The binder covers a largely hydrophobic surface on an HTH luxR-type domain-containing protein from Bacteroidota, made up of a loop near the N terminus and the neighboring helices. The binder is an antibody Fv, numbered sequentially along each chain. All structures and outcomes here come from prediction rather than experiment.

Target sequence: MNREKDVVPSIMGIDTQDIKMIELIAEGRTYSEISEELKVKPSKVETLRKLLISKTRTRNTASLVSFAYRYGLLKV

Starting Fv: VH: QVQLKESGPGILQPSQTLSLTCSFSGFSLTSSGNSISWIRQPSGKGLEWLAHIWGDDYKFYNPSLKSRLKISKDTSNNQVFLKITSVDTADTATYYCVQGGPGYWGQGTSVTVSS VL: DIVLTQSPGSLAVSLGQRATISCRASESVSDGDTNYLHWYQQKPGQPPKLLIYRASNRASGIPDRFSGSGSRTDFTLTINPVEADDVATYYCQQGFSVPVTFGAGTKLEIK

Initially, heavy-chain W49, H52, W54 and F60 gather around target M12, and light-chain CDR-L3 lies against target residues including L51, K55 and F67. Each candidate is compared with the parent sequence, the best design up to that point.

The first candidate combines heavy-chain S to G at position 37 and G to E at position 103. The predicted verdict is a severely impaired binder. In the parent sequence, these CDR-H1 and CDR-H3 residues graze target I11 and V8, respectively. The candidate cannot be placed reliably. A charge beside valine may be unfavorable, but neither substitution is tested alone.

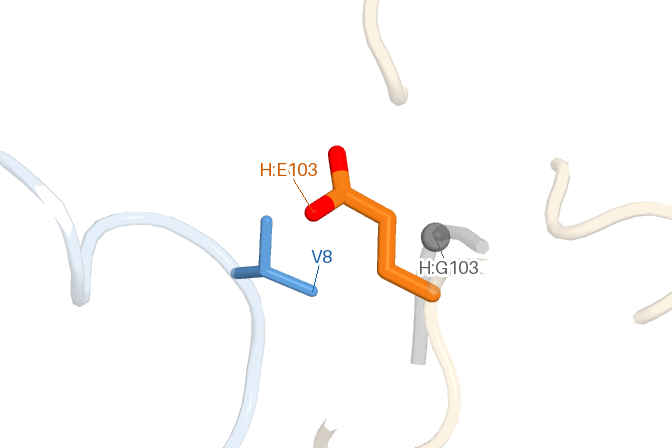
Heavy-chain G to E at position 103 near target V8, with the old side chain gray, the new one orange and target residues blue. In every panel, a dashed line is a polar contact in that particular model; only those that persist from model to model count as bonds in the text.

The variant with light-chain D to V at position 31 and V to M at position 100 is modelled as a badly compromised binder. D31 in CDR-L1 originally rests on target L51, and V100 in CDR-L3 on target I11 and M12. No dependable complex emerges; the longer methionine may crowd a site that valine already fills.

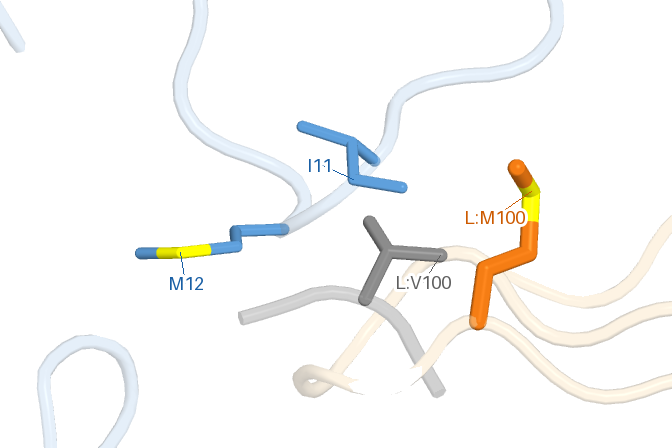
Light-chain V to M at position 100, with target I11 and M12.

Light-chain S to W at position 97 with V to Y at position 98 is predicted to bind more loosely than the parent sequence. Both original CDR-L3 residues hydrogen-bond to the target K55 backbone, and V98 also nestles against target I14, T56 and F67. The aromatics lose those bonds, with W97 meeting target R57 and Y98 meeting target F67 and Y71. Their bulk probably disturbs the close backbone fit.

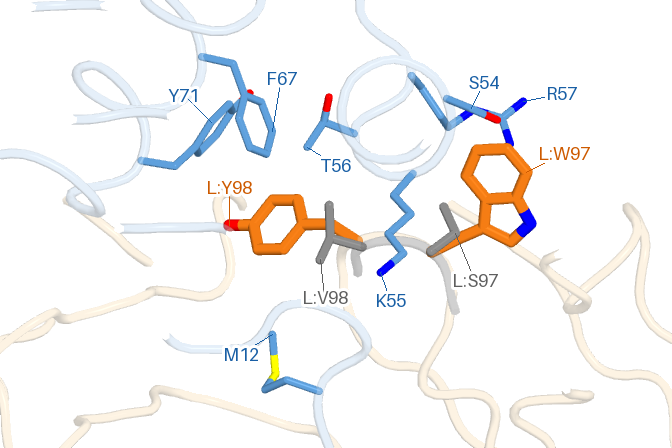
Light-chain S to W at position 97 and V to Y at position 98, with target residues including K55, R57, F67 and Y71.

With heavy-chain Y to F at position 58 and light-chain G to R at position 95, predicted binding deteriorates sharply. Y58 in CDR-H2 contacts target I19 and hydrogen-bonds to target E23, while G95 in CDR-L3 pairs with the target G13 backbone. The candidate's orientation is uncertain. Either the missing hydroxyl or the long, charged arginine could be responsible.

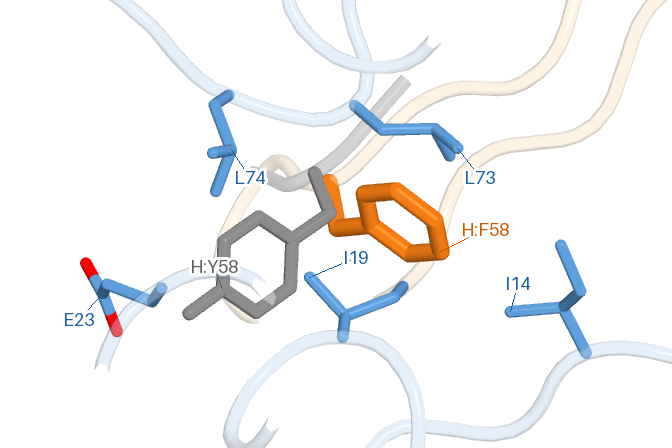
Heavy-chain Y to F at position 58, overlaid on the parent pose, with target residues including I19 and E23.

G to L at both heavy-chain position 100 and light-chain position 95 is expected to make binding neither stronger nor weaker. The glycines' backbone bonds to target I11 and G13 give way to packing of both leucines against I11 and a backbone bond from light-chain L95 to target M12. The pose shifts, and heavy-chain W49, H52 and W54 lose M12, so the gains and losses may cancel.

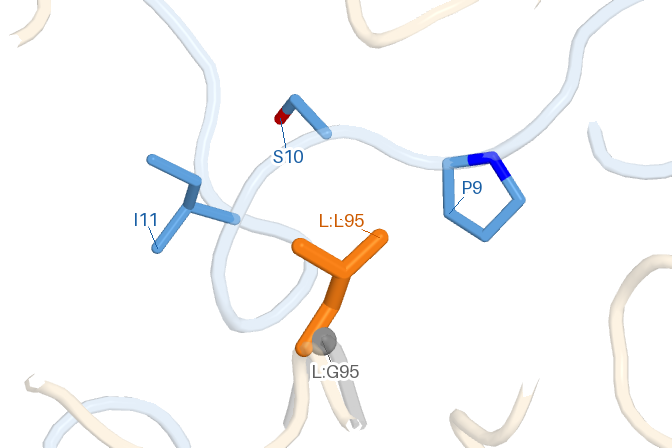
Light-chain G to L at position 95, with the old binder overlaid on the new pose, beside target P9, S10 and I11.

For heavy-chain Y to V at position 58 with light-chain V to T at position 98, the prediction is much worse binding. No reliable arrangement is found. Valine cannot reproduce the tyrosine's hydrogen bond to target E23, and threonine brings a hydroxyl toward hydrophobic target I14 and F67. Either could be costly.

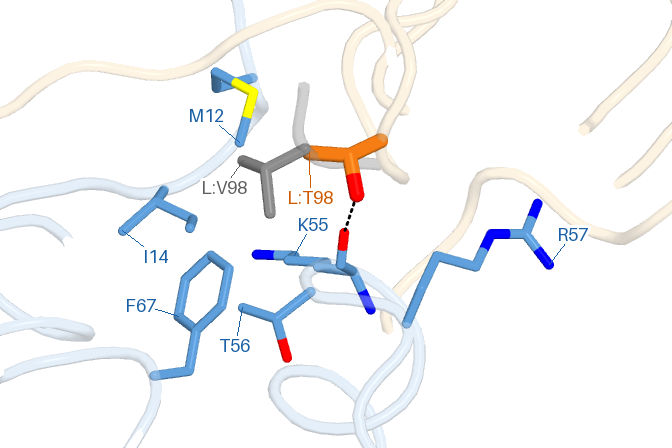
Light-chain V to T at position 98, with target residues including I14, T56 and F67.

Heavy-chain Y to D at position 61 with light-chain Y to W at position 53 yields a computed verdict of a roughly equivalent binder. The CDR-H2 residue at 61 only skims target Y71 in either form. The larger framework tryptophan keeps target P9 and adds target V7, but heavy-chain F60 loses target M12 and light-chain H38 loses P9, suggesting an even trade.

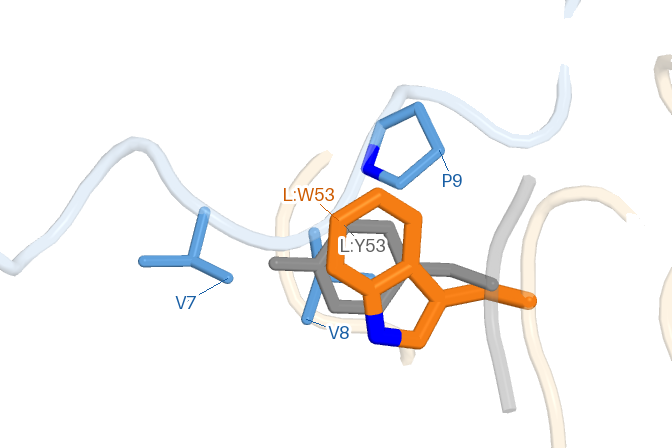
Light-chain Y to W at position 53, with target V7, V8 and P9.

The candidate with heavy-chain G to M at position 26 and G to F at position 100 behaves in the model as a compromised binder. Position 26 in CDR-H1 makes no lasting contact either way. In CDR-H3, F100 exchanges the backbone bond to target I11 for packing against I11 and M12, while heavy-chain W49 and F60 lose M12. The ring may displace better contacts than it makes.

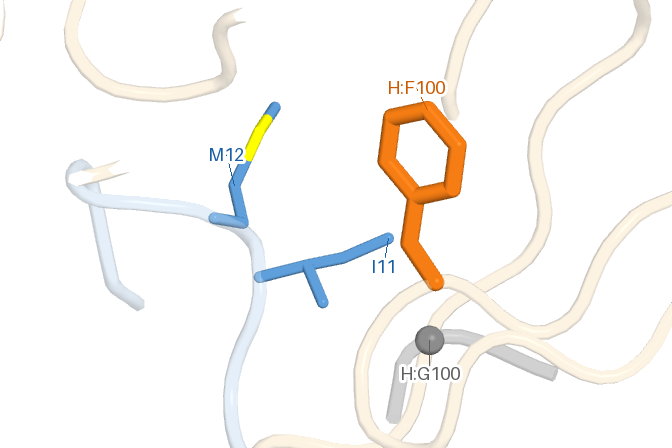
Heavy-chain G to F at position 100, with target I11 and M12.

Heavy-chain G to D at position 33 with G to L at position 103 is predicted to bind more tightly. Position 33 in CDR-H1 stays off the target. L103 now sits against target V8, which glycine only grazed, while heavy-chain P102 gives up that contact. Leucine's hydrophobic match to valine is a plausible explanation, though heavy-chain S32 also gains target T16. Both substitutions enter the parent sequence.

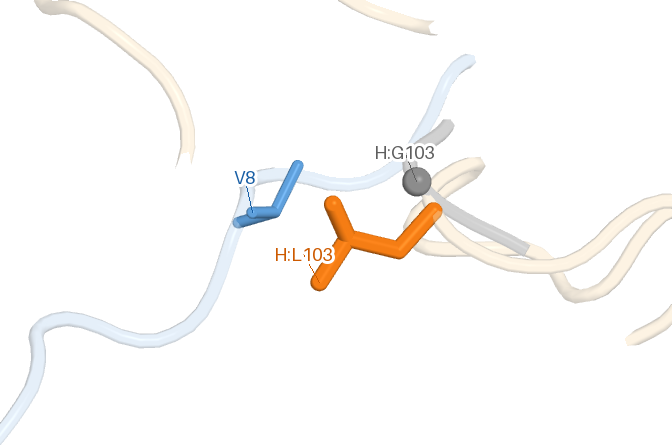
Heavy-chain G to L at position 103, with target V8.

With heavy-chain D to E at position 56 and P to N at position 102, modelled binding improves. The longer glutamate in CDR-H2 turns a marginal contact with target T16 into packing, as heavy-chain S32 loses it. N102 forms a backbone hydrogen bond to target P9, which proline, lacking an amide hydrogen, could not donate. Either may contribute, and both are carried forward.

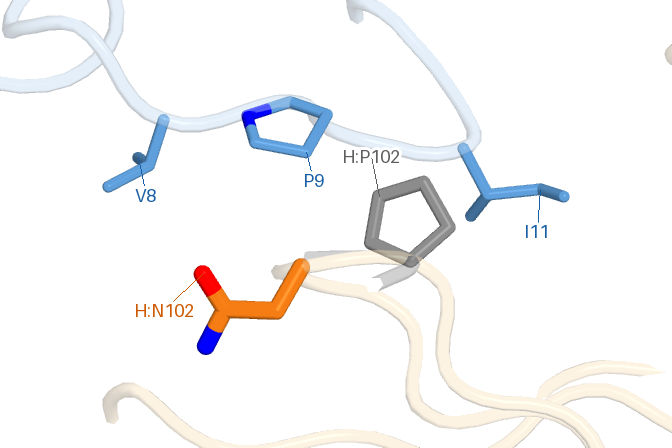
Heavy-chain P to N at position 102, with target V8, P9 and I11.

Heavy-chain S to T at position 31 with light-chain Y to M at position 53 is expected to leave binding about the same. Position 31 in CDR-H1 has no persistent contact. The tyrosine spans target V7 to P9 and hydrogen-bonds to the V7 backbone, whereas methionine retains only P9. Heavy-chain N102 also loses its backbone bond. A new contact from light-chain R54 to V7 may partly compensate.

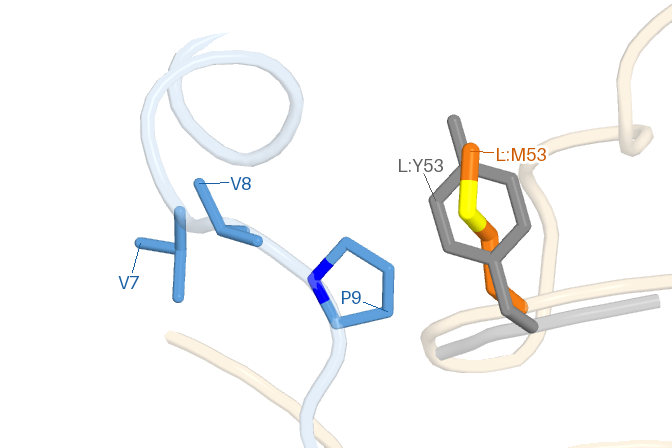
Light-chain Y to M at position 53, with target V7, V8 and P9.

For heavy-chain S to N at position 32 with N to P at position 102, the prediction is little change. N32 in CDR-H1 makes firmer contact with target T16, but heavy-chain E56 loses it. The restored proline trades the backbone bond to target P9 for packing against target I11, apparently a balanced exchange overall.

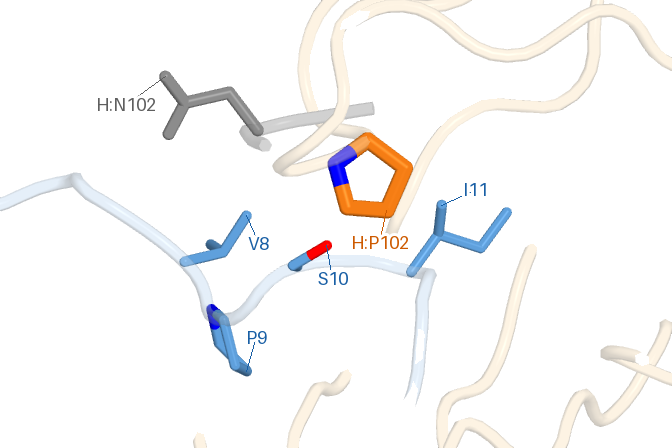
Heavy-chain N to P at position 102, with target V8 through I11.

Heavy-chain N to P at position 102 with light-chain Y to M at position 53 receives a predicted verdict of an improved binder. P102 again trades its backbone bond for target I11, and M53 lies against target V8 and P9. Light-chain R54 replaces the tyrosine in bonding to the target V7 backbone, and heavy-chain L103 moves from target P9 and S10 to V8. Each substitution appeared earlier in a neutral pair, so they may cooperate in seating this loop. Both are retained.

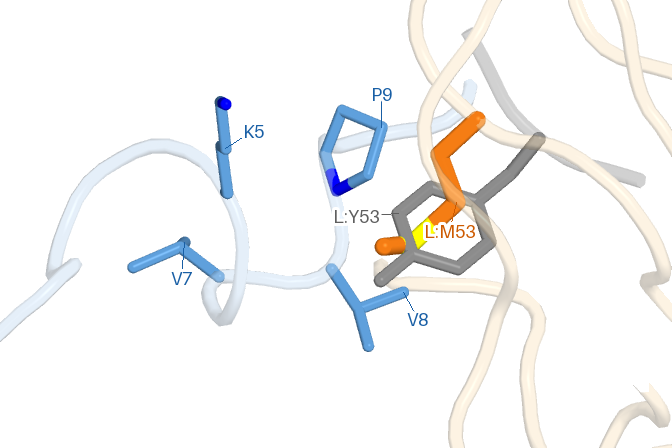
Light-chain Y to M at position 53, with target K5, V7, V8 and P9.

The variant with light-chain E to S at position 27 and A to L at position 59 is modelled as a weaker binder. E27 in CDR-L1, initially salt-bridged to target R57, now only brushes it, and serine loses even that. L59 in CDR-L2 gains a faint contact with target V8, while light-chain R54 loses target E4 and P9. Reduced charge attraction or the disturbed arginine could account for the decline.

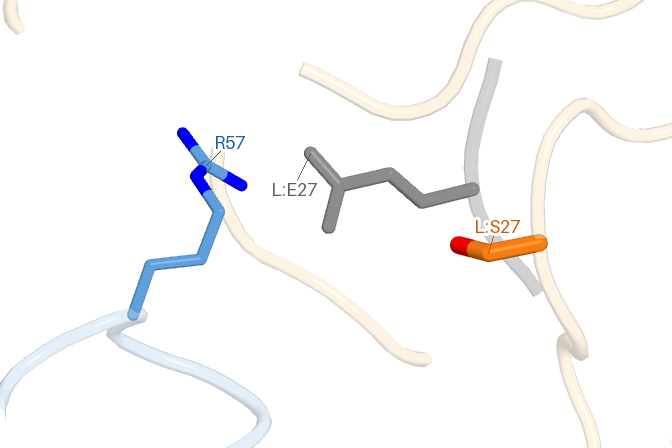
Light-chain E to S at position 27, with target R57.

Light-chain Y to Q at position 36 with A to L at position 59 is predicted to be nearly indistinguishable from the parent sequence. Q36 in CDR-L1 just reaches target P9, where tyrosine had no steady contact, and L59 stays clear. Leucine's tolerance here hints that the serine caused the preceding loss, although the differing partners leave this unproven.

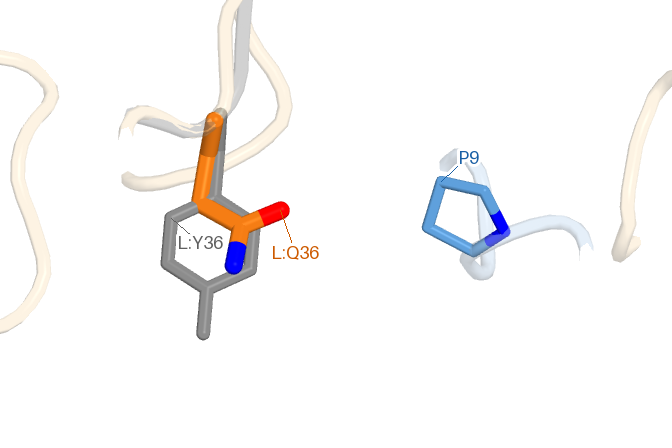
Light-chain Y to Q at position 36, with target P9.

With heavy-chain W to T at position 54 and P to I at position 102, computed binding falls steeply. W54 in CDR-H2 covers target M12, T16, I19 and L73, and P102 contacts target I11; neither replacement keeps a stable contact. Heavy-chain F60 also loses target F67. Threonine is probably too small to replace the broad indole ring, though isoleucine may share the blame.

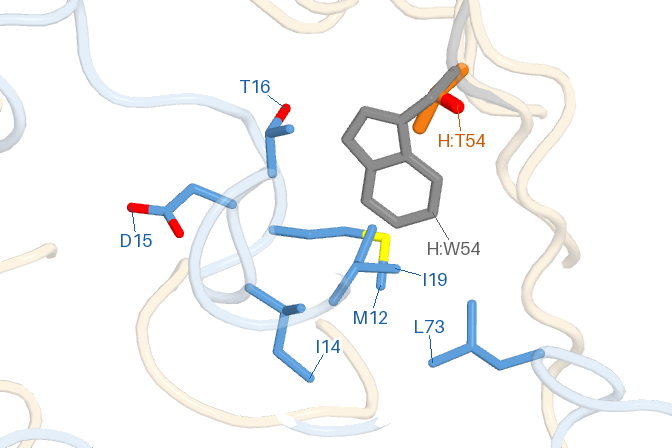
Heavy-chain W to T at position 54, with target residues including M12, T16, I19 and L73.

Heavy-chain P to Y at position 102 with light-chain Q to E at position 93 is expected to make binding far weaker. Both original residues lie against target I11. Y102 moves to target V8, which heavy-chain L103 and light-chain M53 lose, and E93 in CDR-L3 only skirts target S10 and I11. Aromatic bulk and a charge beside isoleucine are both plausible liabilities.

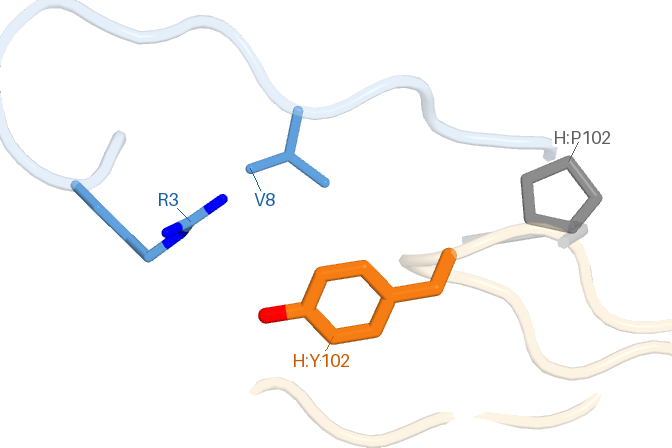
Heavy-chain P to Y at position 102, with the old binder overlaid on the new pose, beside target R3 and V8.

The best design overall carries heavy-chain G to D at position 33, D to E at position 56 and G to L at position 103, plus light-chain Y to M at position 53. Its interface is confidently modelled, and its predicted binding is far better than that of the starting Fv.

Final Fv: VH: QVQLKESGPGILQPSQTLSLTCSFSGFSLTSSDNSISWIRQPSGKGLEWLAHIWGEDYKFYNPSLKSRLKISKDTSNNQVFLKITSVDTADTATYYCVQGGPLYWGQGTSVTVSS VL: DIVLTQSPGSLAVSLGQRATISCRASESVSDGDTNYLHWYQQKPGQPPKLLIMRASNRASGIPDRFSGSGSRTDFTLTINPVEADDVATYYCQQGFSVPVTFGAGTKLEIK

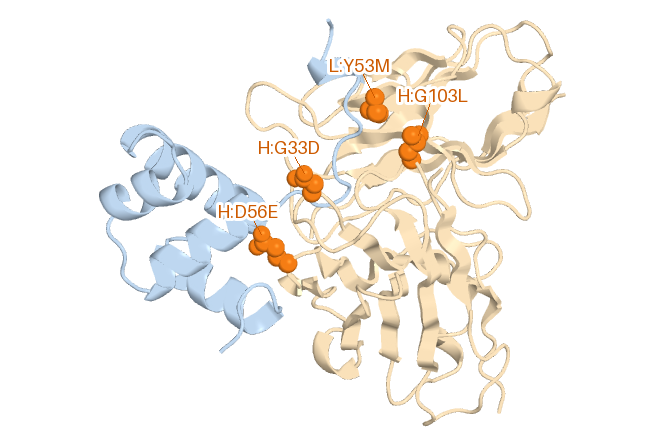
The final complex, with the target pale blue, the binder pale orange and side chains that differ from the start as orange spheres.

The predictions favor hydrophobic cover of the target loop from V8 to M12. Aromatic heavy-chain W49, W54 and F60 surround target M12, and heavy-chain Y58 supplies a hydroxyl to target E23. Aliphatic heavy-chain L103 and light-chain M53 suit target V8, with M53 best paired with heavy-chain P102 against target I11. Light-chain R54 offers hydrogen bonds to the target's N-terminal backbone. Glycines at heavy-chain 100 and light-chain 95, with compact light-chain S97 and V98, preserve backbone bonding, while light-chain V98 and V100 fill hydrophobic sites.

Although every substitution was tested in a pair, the predictions argue against shrinking heavy-chain W54, removing the heavy-chain Y58 hydroxyl, placing acids beside target V8 or I11, and crowding CDR-H3 or CDR-L3 with aromatic rings that displace existing contacts.